Biochemist: A cysteine sits in a strand at this site, flanked by an isoleucine and a phenylalanine. The target is a ferric uptake regulator family protein from Dyadobacter jiangsuensis, possibly just one domain, and the binder is a nanobody, numbered sequentially.

Target: MIHSDSQSSALECLTAFFTRIQKDPKIGPSHIALYLTIWKETISSGNPGHLAIYSRSLMKGAKINSSSTYSRVLKDLCNGGYICFEPSYFHNQPSRYLLVPP

Starting nanobody: QVQLQESGGGLVQPGGSLRLSCAASGSNFRFIQSGWYRQVPGKERELVATIDRDGDTNFADSARGRFTISRGNAKNTVYLQMNNLKPEDTAVYYCWSVLSSSELRVTWGQGTQVTVSS

Modelled complex:
């Protein structure tokens, strides 16, 4: 049962995200959907560090149908300091994502 | 383990400039992203600027046009050049970096004080 610092840290990230986007005009519904999907997958993985997952899974969860839209939305989240992203360097390996702590 | 060392803070008059540095110690990591937050006591942290591994930058509205962020070519050092400083820029500035190795982790510096007053 995770009632520990990892759940508290993830909740802190989510709370800060919603506070900050109120003043960030670049963040729209697709950005929110993608962030929430990454957040949900992070807590579901049980790992306190980064999330390793294929982009297709995140796209499906965020209801983003186009790779170009996904890339743009993800880039905006990274530039805003909400998410950190490392693409896979090898075939058939998932990319890595990190919720940036406030 | 990686540690971040901030430097370059201090006291400056309005209209002056400061250059903050954030140096990552250690080896065998890849730079992913870095940025600067600032915090006035009793207030929430404010994101100031970010830079990623492709060199793309982003700035808060309060910093845009006055500040620049860059990376050193030969080292894992990130710079925040702050020009035309105003009293409202007074804060503790914290750098953060995401460096990739076997893990992907955020590391924070200890903070450096910037004071802008006449």

Structural biologist: Every structure and outcome here comes from predicted interfaces, and none has been tested by experiment. Each variant is compared with the parent sequence, the best design so far.

Biochemist: What happens with Gln33Val + Leu104Ile + Val106Asp?

Structural biologist: It ranks far worse. In the parent, CDR1's Gln33 hydrogen-bonds to the backbone of target Cys78, while CDR3's Leu104 and Val106 lie against target Leu98 and nearby residues. The variant cannot be placed reliably, so no single swap takes the blame.

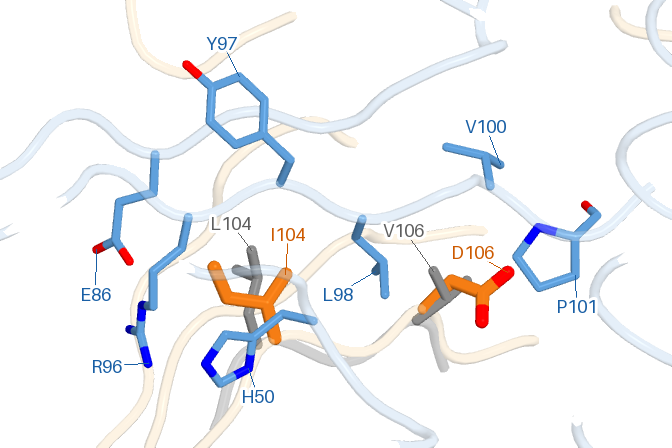
Leu104Ile + Val106Asp overlaid on the parent's pose near target Arg96, Leu98 and Pro101, with old side chains gray, new ones orange and target residues blue. Throughout, dashed lines are the polar contacts of just the one model drawn; the text follows the consensus of the predictions, so the two can differ.

Biochemist: And Asp52Gly + Arg53Tyr + Ser102Asp?

Structural biologist: The ranking is essentially unchanged. CDR2 gives up Asp52's salt bridge to target Lys75 and Arg53's hydrogen bond to the target Phe85 backbone, though Tyr53 still rests on target Pro87. CDR3's Asp102 keeps the bond to target Arg96, plausibly because it uses the main chain.

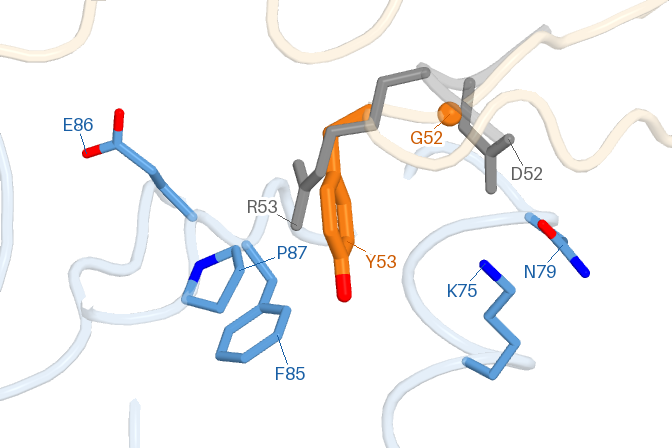
Arg53Tyr + Asp52Gly with target Lys75, Phe85 and Pro87.

Biochemist: What about Asp52Thr + Arg105Tyr?

Structural biologist: Predicted affinity decreases. CDR3 position 105 only grazes target Leu98 either way. Both Asp52 and its neighbor Asp54 lose their salt bridges to target Lys75, and binder Arg53 and Ser101 lose hydrogen bonds. The combined losses may explain the drop.

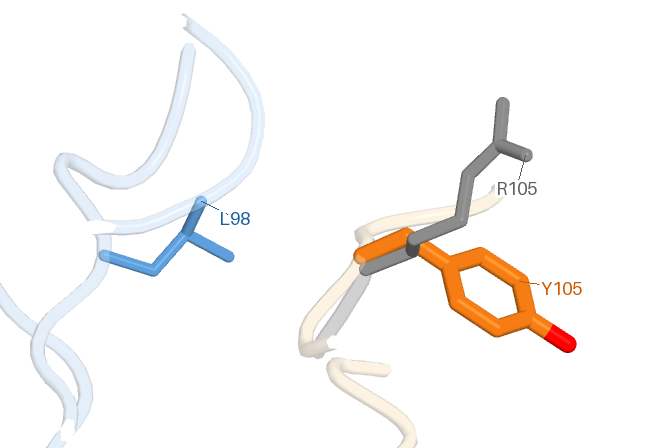
Arg105Tyr beside target Leu98.

Biochemist: How does Ile32Leu + Leu104Gln fare?

Structural biologist: It scores far below the parent, with no dependable pose. CDR1's Ile32 normally sits against target Cys84 and Glu86, and Leu104 covers target His50, Arg96, Tyr97 and Leu98. Altered shape at one position or added polarity at the other could spoil that packing.

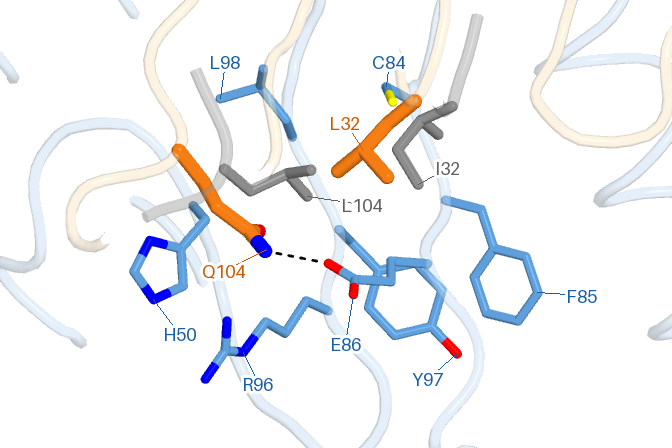
Leu104Gln + Ile32Leu with target Cys84, Glu86, Arg96 and Leu98.

Biochemist: And Gln33Met + Arg105Tyr + Val106Asp?

Structural biologist: The calculation favors it, and it becomes the parent. Met33 trades a hydrogen bond for packing on target Cys84, a reasonable match for a flexible, nonpolar side chain. Asp106 keeps target Leu98 but leaves Pro101, which binder Tyr37 and Trp96 now meet. Tyr105 stays peripheral, while Asp52's salt bridge, Ser101's hydrogen bond and Leu104's contact with target Leu98 go. The credit belongs to the combination.

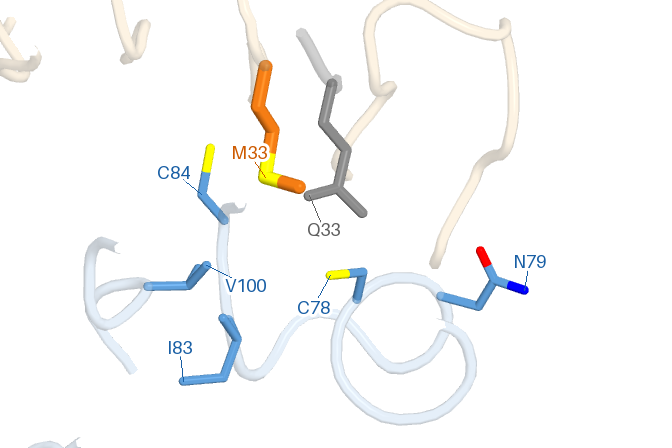
Gln33Met near target Cys78, Cys84 and Val100.

Biochemist: What does Val98Ala + Glu103Arg do?

Structural biologist: Predicted affinity increases, so both CDR3 swaps carry forward. The smaller Ala98 stays on target Cys84 but releases target Leu98, which binder Leu104 regains. Arg103 packs against and hydrogen-bonds to target His50, which the glutamate only brushed. Either swap could be responsible.

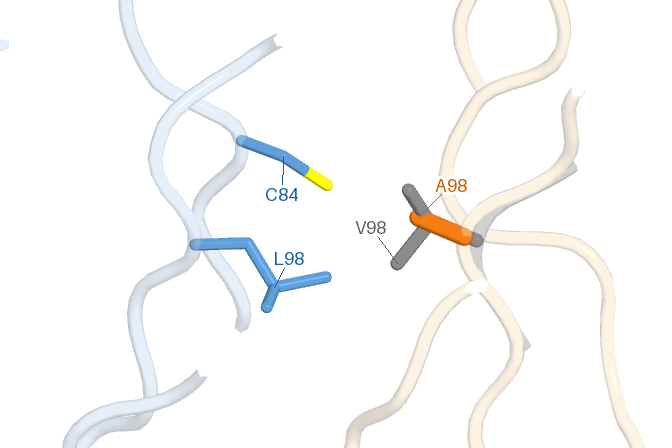
Val98Ala with target Cys84 and Leu98.

Biochemist: And Asp52Thr + Ser101Gly?

Structural biologist: This ranks better and is the new parent sequence. Position 52 skims target Asn79 before and after, and CDR3 position 101 skims target Arg96, so contacts don't explain the gain. Asp52's salt bridge is already gone in the parent, which may make threonine easier to accept now.

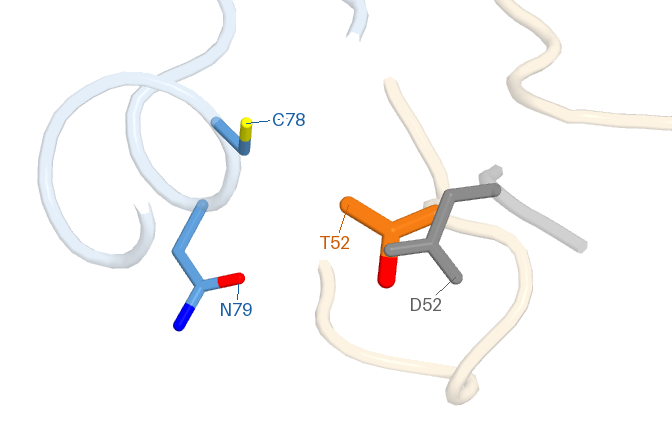
Asp52Thr beside target Cys78 and Asn79.

Biochemist: What about Ala98Val + Leu99Tyr?

Structural biologist: It scores level with the parent and is not kept. Valine reaches target Leu98 again, while CDR3 position 99 has no lasting contact either way. Binder Trp96 gains packing and Gly101 a backbone hydrogen bond, perhaps offset by binder Arg30 losing its salt bridge to target Glu86.

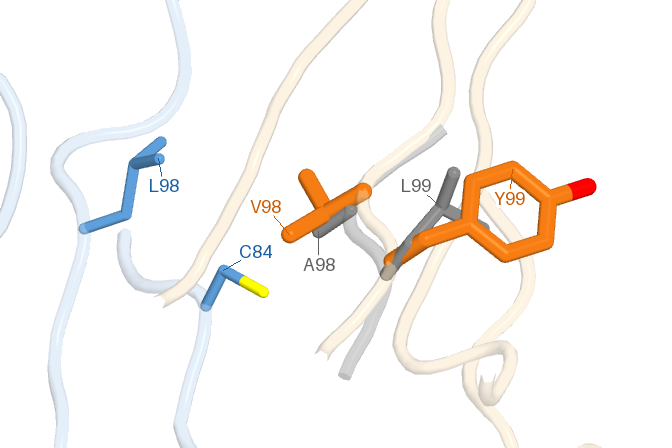
Ala98Val + Leu99Tyr with target Cys84 and Leu98.

Biochemist: How about Ser102Thr + Leu104Gln?

Structural biologist: It is predicted to bind far worse. Both positions come away from the target, losing the backbone bond to Arg96 and the packing along Arg96, Tyr97 and Leu98. Binder Tyr105 picks up target His50, but Asp54's salt bridge goes. Both variants with Gln104 fall steeply, suggesting that this strand prefers a nonpolar partner.

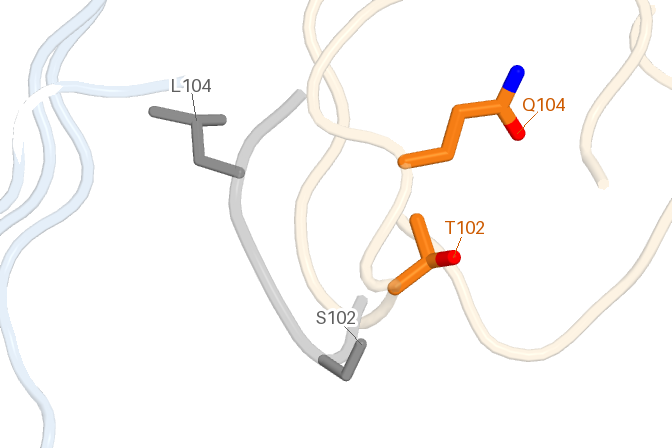
Leu104Gln + Ser102Thr, with the old binder overlaid on the new pose and no target residue close enough to draw.

Biochemist: And Thr50Gln + Asn58Ile, in CDR2?

Structural biologist: The calculation disfavors it. Gln50 makes only glancing contacts, as threonine did. Ile58 still lies on target Gly80, but its side chain cannot reproduce asparagine's hydrogen bond to that backbone. Binder Asp54 and Asp56 also lose target Lys75, and Ile32 loses target Glu86, so the loss may be spread widely.

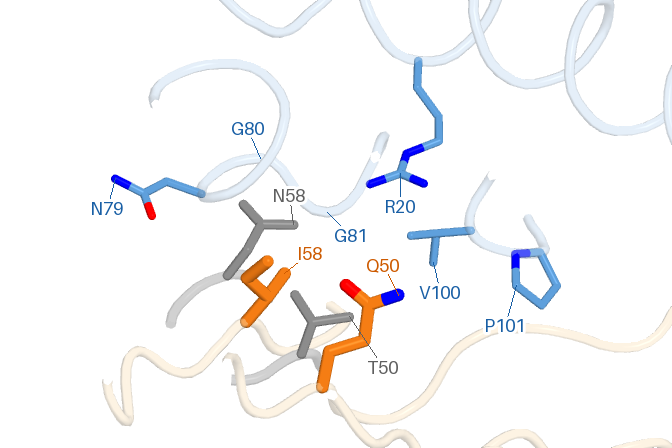
Asn58Ile + Thr50Gln around target Asn79, Gly80 and Gly81.

Biochemist: What comes of Ile32Phe + Ala98Leu + Ser100Gly?

Structural biologist: Predicted affinity decreases sharply, and the pose becomes uncertain. Two residues that lie on target Cys84 grow, possibly crowding it, while glycine removes the hydroxyl of CDR3's Ser100, which bonds to target Glu86 and Arg96.

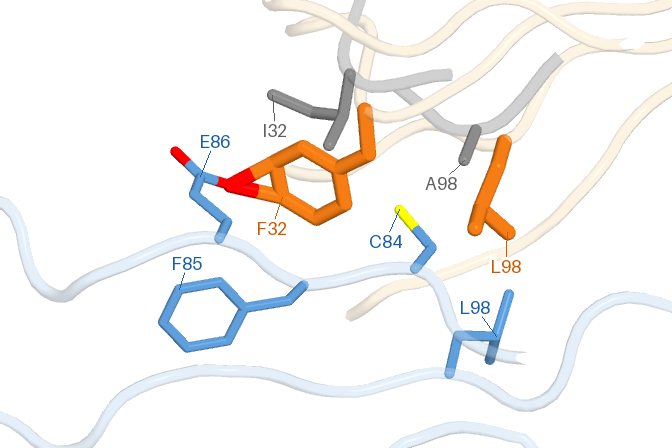
Ile32Phe + Ala98Leu with target Cys84, Glu86 and Leu98.

Biochemist: And Thr50Leu + Asn58Ser + Leu104Trp?

Structural biologist: It ranks worse. Trp104 keeps leucine's partners, reaches target His50, Cys84 and Glu86, and adds hydrogen bonds, while Leu50 settles on target Gly81 and Val100. But Ser58 loses target Gly80, Ala98 loses target Cys84, and Asp54's salt bridge disappears. The added bulk may come at the expense of the surrounding fit.

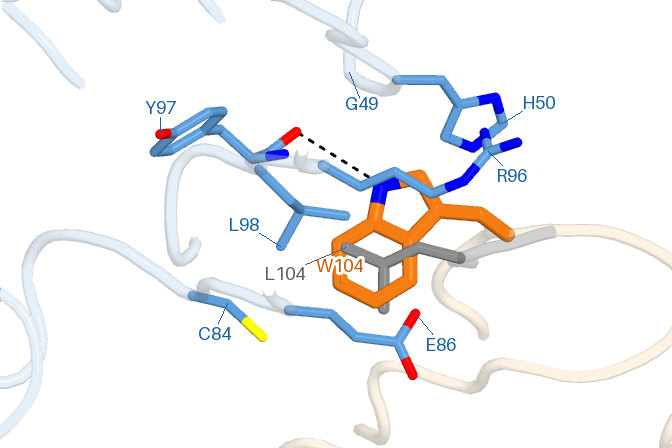
Leu104Trp among target His50, Cys84, Arg96, Tyr97 and Leu98.

Biochemist: What about Arg30Lys + Ile32Met, in CDR1?

Structural biologist: That scores far below the parent, and no convincing complex emerges. Arg30 normally pairs with target Glu86 and both packs on and hydrogen-bonds to target Tyr89. Lysine retains the charge, so suspicion leans toward methionine's different shape against target Cys84.

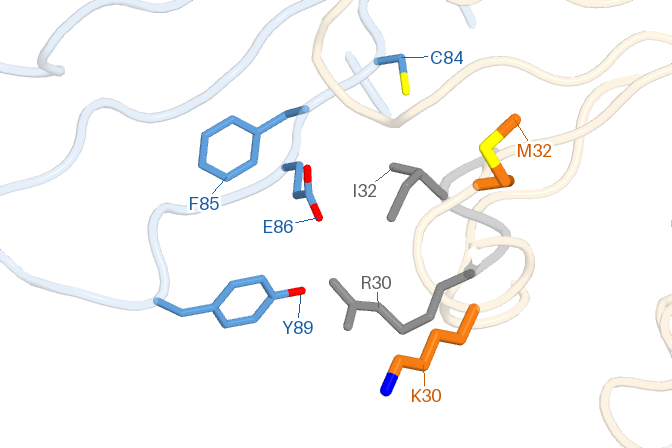
Arg30Lys + Ile32Met overlaid on the parent's pose, near target Cys84, Glu86 and Tyr89.

Biochemist: And Ile32Tyr + Asn58His?

Structural biologist: It is strongly disfavored by the calculation, again without a settled pose. Rings replace the compact side chains against target Cys84 and Gly80. Every variant replacing Ile32 loses its pose, hinting that this branched shape matters, although it never changes alone.

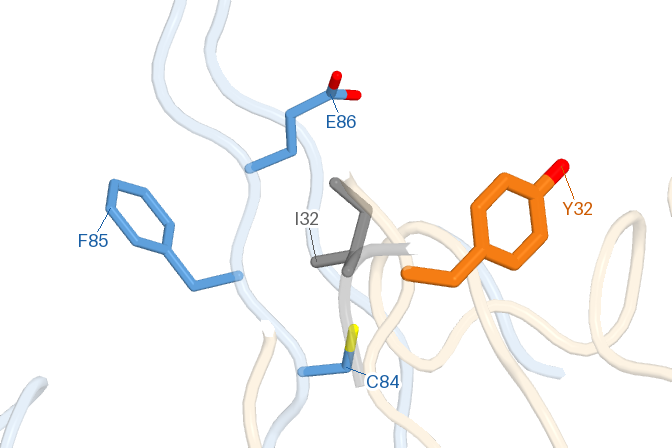
Ile32Tyr overlaid on the parent's pose, beside target Cys84, Phe85 and Glu86.

Biochemist: How does Arg30Asp + Tyr105Val compare?

Structural biologist: It ranks about the same, so the parent stays. Asp30 abandons target Glu86 and Tyr89, and Val105 remains at the fringe of target Leu98. Arg30's contacts therefore seem dispensable, which strengthens the suspicion about Met32.

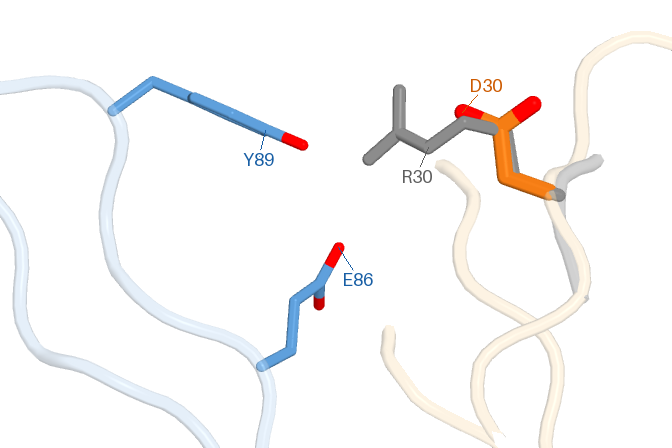
Arg30Asp with target Glu86 and Tyr89.

Biochemist: And Asn58Tyr + Ala98Tyr?

Structural biologist: It is predicted to bind much worse. Tyr58 trades its bond to target Gly80 for one to target Arg20, and Tyr98 spans target Cys84 and Leu98. Despite a new salt bridge from binder Arg53, Ile32 leaves target Cys84, Met33 leaves target Val100, and Ser100 loses its bond to target Glu86. The rings probably displace these neighbors.

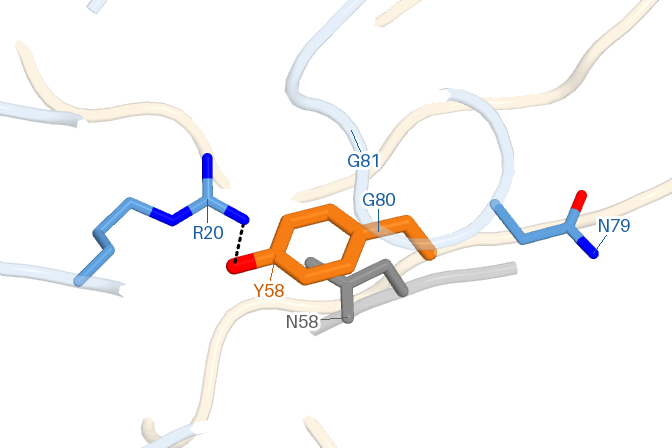
Asn58Tyr near target Arg20, Asn79 and Gly80.

Biochemist: Which design comes out best overall?

Structural biologist: The one carrying Gln33Met + Asp52Thr + Val98Ala + Ser101Gly + Glu103Arg + Arg105Tyr + Val106Asp. It ranks far better than the start, with a confidently predicted interface.

Final nanobody: QVQLQESGGGLVQPGGSLRLSCAASGSNFRFIMSGWYRQVPGKERELVATITRDGDTNFADSARGRFTISRGNAKNTVYLQMNNLKPEDTAVYYCWSALSGSRLYDTWGQGTQVTVSS

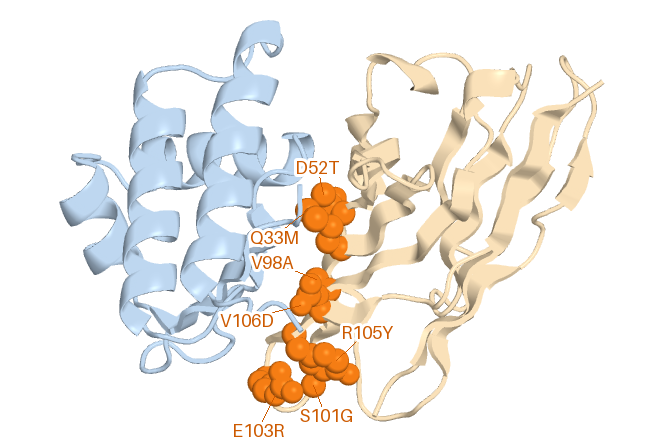
The whole final complex, with the target pale blue, the binder pale orange and side chains that differ from the start as orange spheres.

Biochemist: So what does this target want from a binder?

Structural biologist: The predictions favor closely fitted nonpolar side chains around target Cys84: isoleucine at binder position 32, methionine at 33, and alanine or valine at 98. They favor Leu104 along target Arg96 to Leu98, with binder Tyr37, Trp96 and Trp108 against target Pro101.

Around that core, they favor small polar or acidic residues: Ser100 bonding to target Glu86 and Arg96, the backbone of 102 to target Arg96, Asn58 to target Gly80, and Asp54 and Asp56 pairing with target Lys75. Binder positions 30, 99 and 105 look more permissive.

Since the swaps come in groups, the warnings are inferences: avoid replacing Ile32 or Asn58, putting glutamine at 104, or enlarging 98 beyond valine. Extra contacts from a large ring are no assurance of better predicted binding.